The target was the bromodomain of Snf21, a chromatin structure-remodeling complex subunit from Schizosaccharomyces pombe.

Its sequence was: EHRSLLRRVCLEIYKAVNELEDDNGRPLNKLFLELPSKKLYPDYYMIIKSPIALDAIRKHINGTFYKTLEAMKSDLMTMFNNARTYNEEGSFVYEDANKMQTAMETKIEEL

The starting minibinder was: MTYRERNFEAARDEVENTDDEELLEFLAQYLEALAAGTRPEGPPYASPMKSLSPEQVRELIEANRARRAELR

This is the structural model for those sequences.
Amino acid sequence: EHRSLLRRVCLEIYKAVNELEDDNGRPLNKLFLELPSKKLYPDYYMIIKSPIALDAIRKHINGTFYKTLEAMKSDLMTMFNNARTYNEEGSFVYEDANKMQTAMETKIEEL
Amino acid sequence: MTYRERNFEAARDEVENTDDEELLEFLAQYLEALAAGTRPEGPPYASPMKSLSPEQVRELIEANRARRAELR
């Protein structure tokens, strides 16, 4: 019973992050959907110890992996922090992670 | 610690401690291409390994070789 409500709330927050666009209509999610290729970007996996991406989070929401909202928020925060660790401050991807985090926080406050 | 220094140290620590032979093989190929200047960057990810000095790149290559030898 409460899993249906939890899934709905988590999905609302996920959508706020996943559907975010900049002022020009550019979607911010493209490099966050899937993890980088291990073959093309092996250094990512030498630097990032807890890789996670939006597609994995969506699957967790749709399953029974998350028992609380805080568990899902924690995975999103890990994803944002990974982006800010791998990418240099001021890069587009670094700043997109900042904007996505703000969207997450704003949506949580609305709920 | 600078972005370059942090990422070099993180990569070196993982190379010295990981048991993932496949990842070490991909990293060896990546580092050799970087050292030779023969492989362009792929999609918009800006690899922090590109900012390393040639000496740092060679150090990672040697550490990777040593670790792969340990795992065989």

Every structure and binding change described here came from computation, and none was measured.

Let us begin with p.Tyr45Phe, compared with the starting design as our reference. In a binder loop, Tyr45 hydrogen-bonded to the backbone of target Leu31 and lay against target Leu31, Pro36, Tyr41 and Tyr86. The edit appeared to have no effect on predicted binding. Phenylalanine kept only the packing against Leu31 and Tyr86, which suggested that the hydroxyl was dispensable.

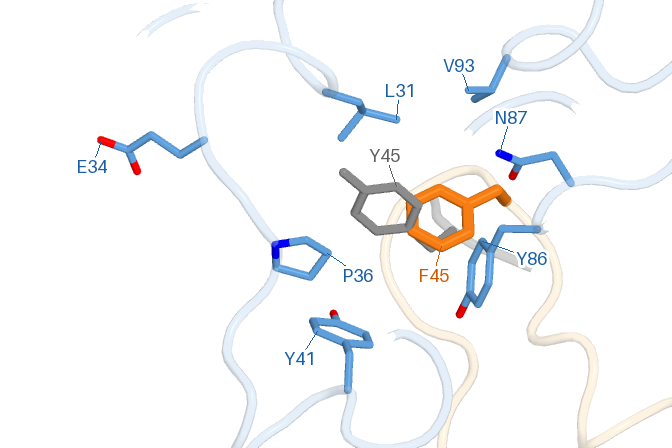
Here is p.Tyr45Phe, with the old side chain gray, the new one orange, and target residues including Leu31, Tyr41 and Tyr86 blue. Here and below, any dashes link polar atoms that lie close in one sampled model; the text goes by what most predictions agree on, which may be fewer bonds.

The edit p.Leu23Val shortened a residue of the binder's second helix that touched Lys38, Pro42, Tyr45 and Met46, all on the target. This variant was predicted to underperform the reference. It could not be placed reliably on the target; perhaps valine lacked the reach, or its branching near the backbone suited the helix less well.

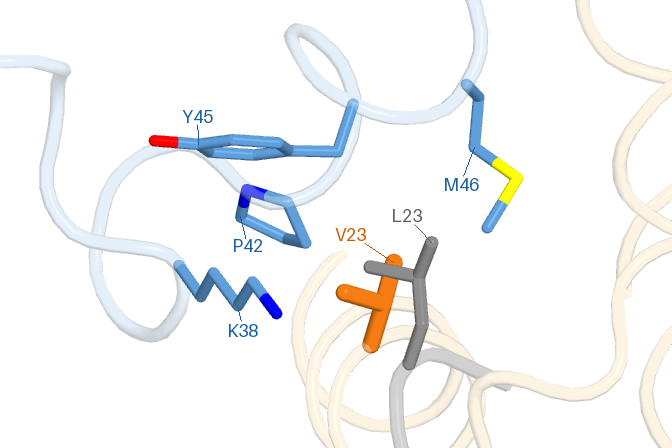
The edit p.Leu23Val is shown with target Lys38, Pro42, Tyr45 and Met46.

One turn along, p.Phe26Tyr added a hydroxyl to a ring resting on target Lys38, Lys39 and Pro42. The prediction classed it as affinity-preserving. Tyrosine met the same residues, so the shared ring probably did the work.

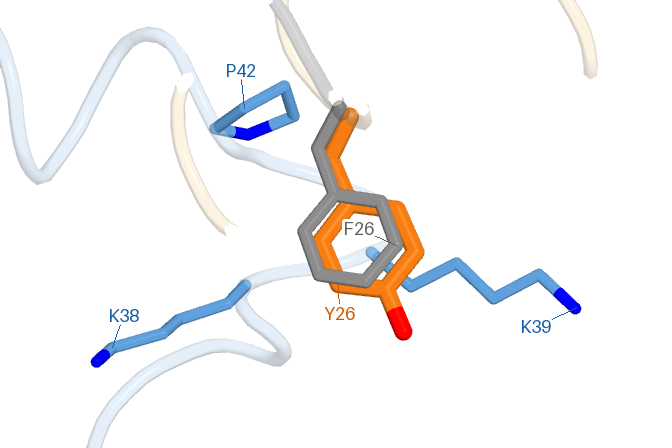
Target Lys38, Lys39 and Pro42 accompany p.Phe26Tyr.

In the binder's first helix, p.Asn7Leu replaced a polar residue lying against target Ile47. Computed binding appeared unchanged. Leucine also touched Ile47, while binder Pro48 lost its contact there, so any benefit of a greasier side chain may have been offset.

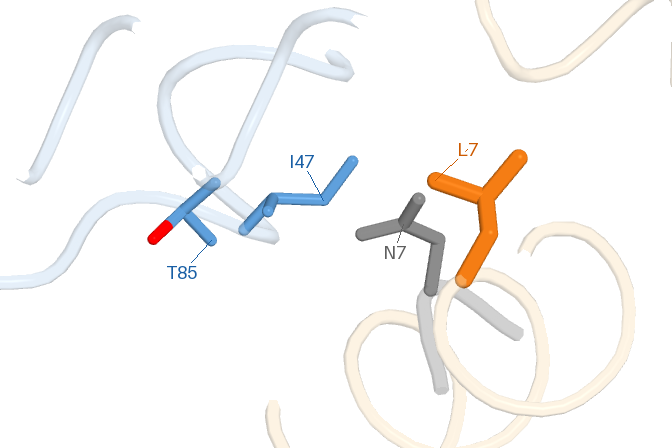
This view shows p.Asn7Leu with target Ile47 and Thr85.

Next came p.Tyr3Lys, where the binder's tyrosine had hydrogen-bonded to the backbone of target Tyr86 and leaned on Asn87 and Glu88. In the model, the variant performed like the reference. Lysine bonded to the backbone of target Arg84 and Asn87 and touched Thr85, while binder Arg6 lost its bond to Thr85. One set of interactions seemed to have been traded for a comparable one.

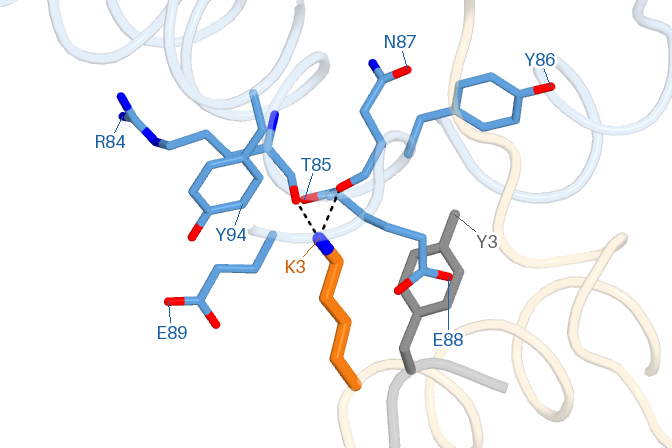
The edit p.Tyr3Lys appears beside the target stretch from Arg84 to Glu89.

With p.Leu24Tyr, a larger side chain replaced a leucine in the binder's second helix that only grazed target Met46. The prediction was affinity-lowering, and no dependable complex emerged. So faint a contact hardly explained the loss, although tyrosine might have disturbed the binder's own packing.

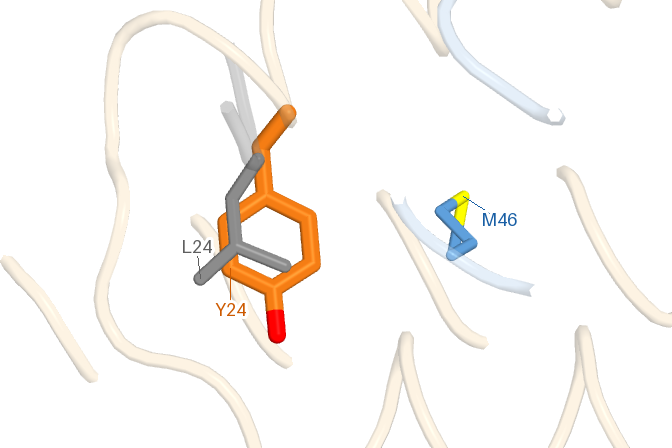
Target Met46 is drawn with p.Leu24Tyr.

Back in the binder's loop, p.Ala46Phe enlarged a residue that brushed target Tyr86 and Asn87. It appeared to leave modelled binding where it was. The ring only skimmed target Tyr86 and Glu88, and presumably buried too little surface to help.

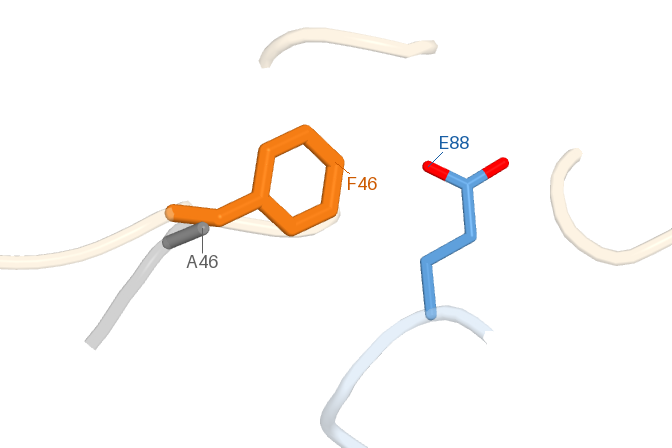
Here p.Ala46Phe is shown with target Glu88.

Next door, p.Ser47Lys changed the binder serine that hydrogen-bonded to target Asp43. The variant was predicted to fall far below the reference, and its placement was uncertain. You might expect lysine to welcome an aspartate partner, but a long chain probably could not fit where a compact hydroxyl had.

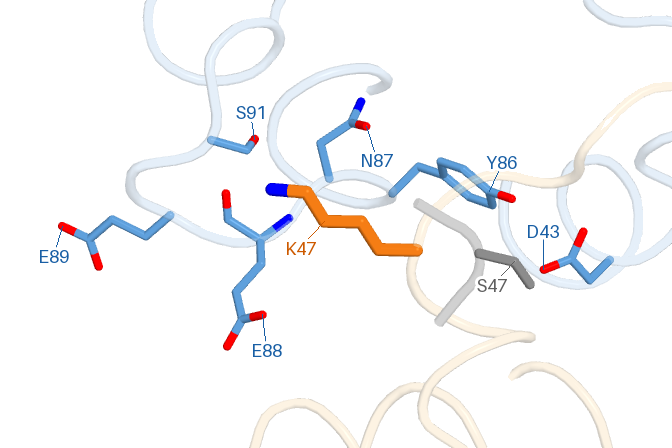
The p.Ser47Lys variant is laid onto the earlier design's pose, with target Asp43, Tyr86 and Asn87.

The edit p.Tyr30Leu exchanged a ring in the binder's second helix that sat against target Pro42. It was predicted to be affinity-enhancing, and this variant became the reference. Leucine still touched Pro42, and binder Glu22 gained a salt bridge to target Lys38. A smaller aliphatic group may have fitted the proline more comfortably, though the contacts did not settle the cause.

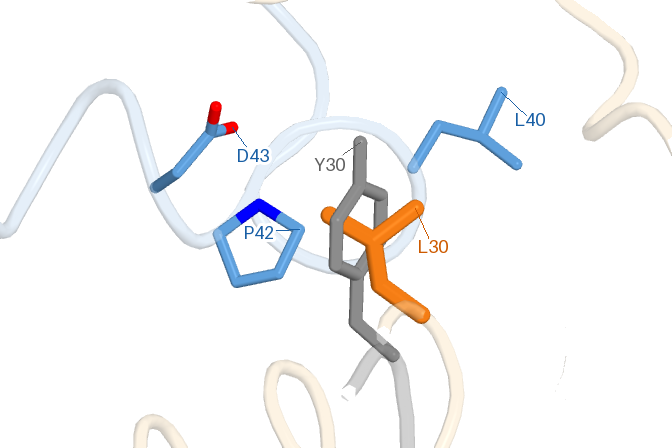
Target Leu40, Pro42 and Asp43 are shown around p.Tyr30Leu.

On that background came p.Glu14Tyr, in the binder's first helix, where glutamate touched target Met46 and formed a salt bridge with target Lys49. The edit appeared to improve predicted binding greatly, and it joined Leu30 in the reference. Tyrosine kept the Met46 contact, but the salt bridge disappeared, as did those from binder Asp20 and Glu22 to target Lys38. Aromatic rings pair well with methionine, and that packing plausibly outweighed charge pairs competing with water.

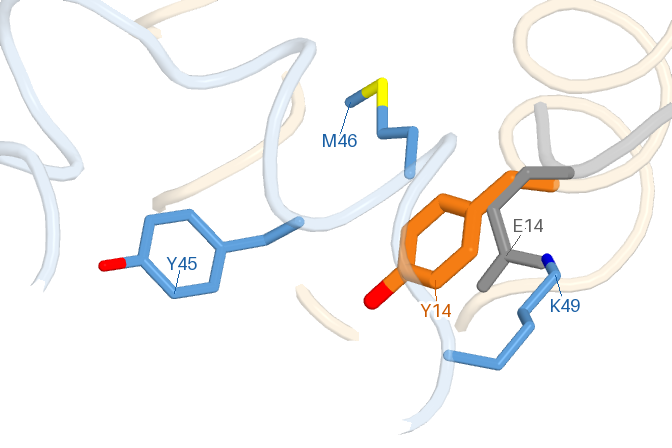
This view shows p.Glu14Tyr with target Tyr45, Met46 and Lys49.

The edit p.Tyr45Gly removed the binder side chain that now lay against target Leu31, Pro36 and Tyr41 and bonded to the Leu31 backbone. The variant underperformed the reference in the calculation. Glycine scarcely reached Tyr41, and binder Pro43 lost its backbone hydrogen bond to that residue. Since phenylalanine had been tolerated earlier, the likely costs were the missing ring and a looser loop.

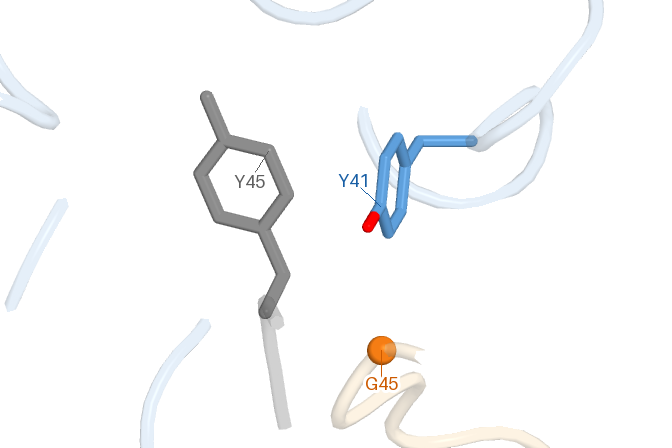
For p.Tyr45Gly, the old binder is laid onto the new pose beside target Tyr41.

Then came p.Ala46Val. In this reference, binder Ala46 rested against target Asn87 and hydrogen-bonded to it through the backbone. The variant was computed to be strongly affinity-lowering, with no trustworthy bound arrangement. Size alone was a poor explanation, because phenylalanine had been tolerated. Valine's branching may have strained the loop, or the position may have grown tighter in this background.

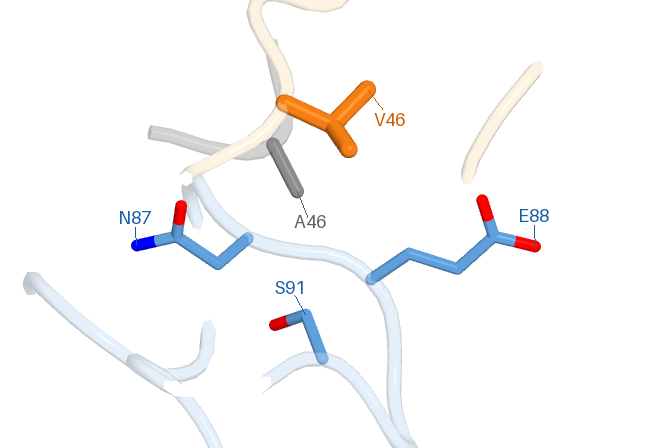
Target Asn87, Glu88 and Ser91 accompany p.Ala46Val.

The edit p.Leu24Tyr was then tried on the updated reference, where binder Leu24 had no consistent contact with the target. It appeared to impair predicted binding severely, and the model could not settle on a complex. Losses in both backgrounds hinted that this leucine supported the binder's own fold.

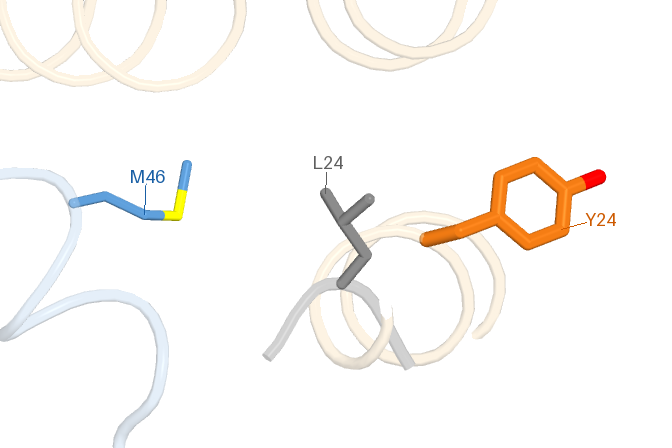
Here p.Leu24Tyr is again drawn with target Met46.

Beside it, p.Leu23Asp put a charge where the binder's leucine met target Lys38, Pro42, Tyr45 and Met46. The variant was predicted to underperform the reference by a wide margin, and its contacts could not be assigned. Despite the nearby lysine, aspartate probably suited this largely nonpolar patch poorly. Like valine, it also lacked leucine's hydrophobic reach.

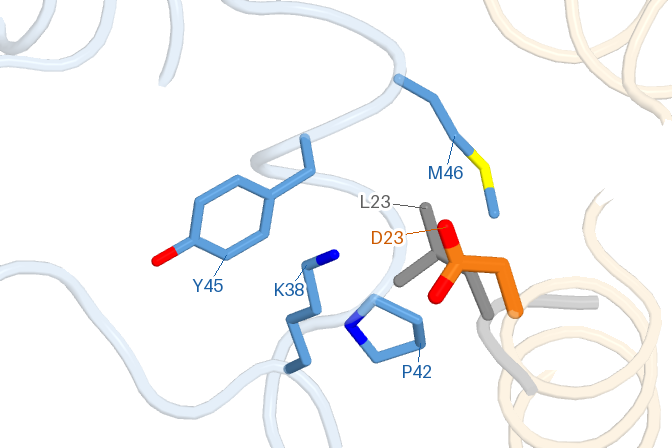
The edit p.Leu23Asp appears among target Lys38, Pro42, Tyr45 and Met46.

With p.Tyr45Lys, a flexible, charged chain replaced the binder ring lying against target Leu31, Pro36 and Tyr41. The prediction marked it as sharply affinity-lowering. No reliable placement was found, but together with the phenylalanine and glycine variants, it suggested a site that preferred an aromatic ring and tolerated a positive charge even less than a gap.

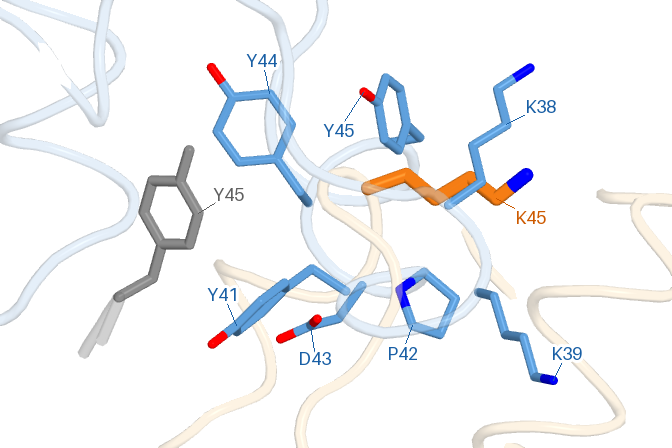
The p.Tyr45Lys variant is laid onto the earlier design's pose, with target residues including Tyr41, Pro42 and Asp43.

The edit p.Pro48Ala changed a binder loop proline that touched target Ile47 and Tyr86. It appeared to improve modelled binding and was carried forward. Alanine stayed against Tyr86 and made backbone hydrogen bonds to target Asp43 and Tyr86. Unlike proline, it has an amide hydrogen to donate, which may have helped the loop settle. Other contacts shifted too: binder Arg39 bonded to the backbone of target Leu40, and binder Tyr45 regained target Tyr86, while binder Pro43 lost its bond to target Tyr41.

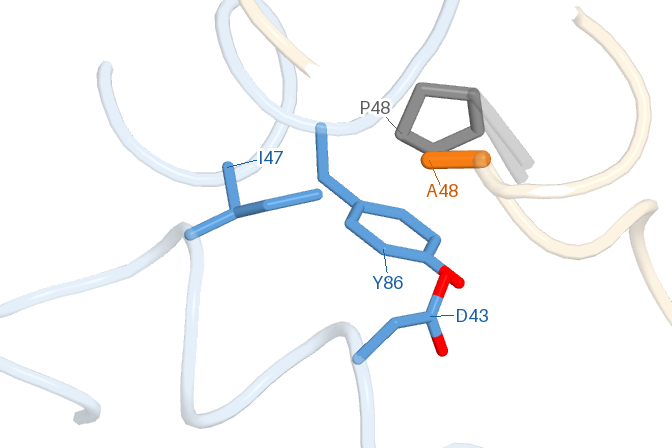
Target Asp43, Ile47 and Tyr86 are shown with p.Pro48Ala.

The best design in the series therefore carried p.Glu14Tyr + p.Tyr30Leu + p.Pro48Ala. It was predicted to bind far better than the start, with a confidently modelled interface.

Its sequence was: MTYRERNFEAARDYVENTDDEELLEFLAQLLEALAAGTRPEGPPYASAMKSLSPEQVRELIEANRARRAELR

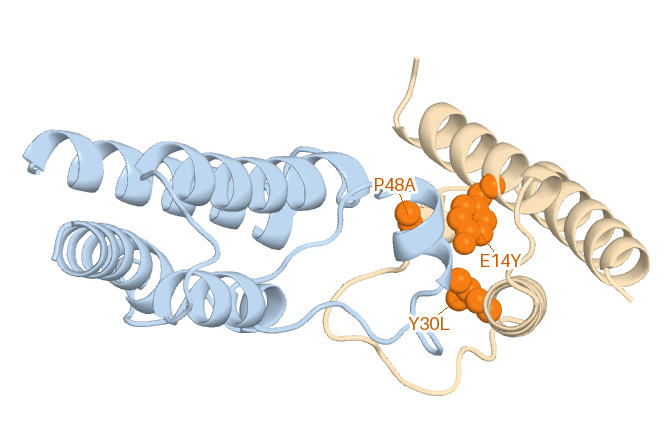
The whole final complex shows the target in pale blue, the binder in pale orange, and side chains differing from the start as orange spheres.

So what did this target want? Along the binder's helices, the predictions favored nonpolar cover for target Pro42 and Met46, supplied by binder Tyr14, Leu23, Leu27 and Leu30, with either phenylalanine or tyrosine at 26. Tyrosine at 14 was preferred even at the expense of salt bridges, whereas binder positions 3 and 7 tolerated the alternatives tried.

In the binder's loop, they favored an aromatic ring at 45 against target Leu31, Pro36, Tyr41 and Tyr86, followed by small residues: alanine sufficed at 46, serine at 47 bonded to target Asp43, and alanine at 48 offered its backbone to target Asp43 and Tyr86. They argued against shortening or charging binder Leu23, putting tyrosine at 24, losing the ring at 45, and placing valine at 46 or lysine at 47. In these models, a nearby opposite charge was no substitute for a side chain that fitted.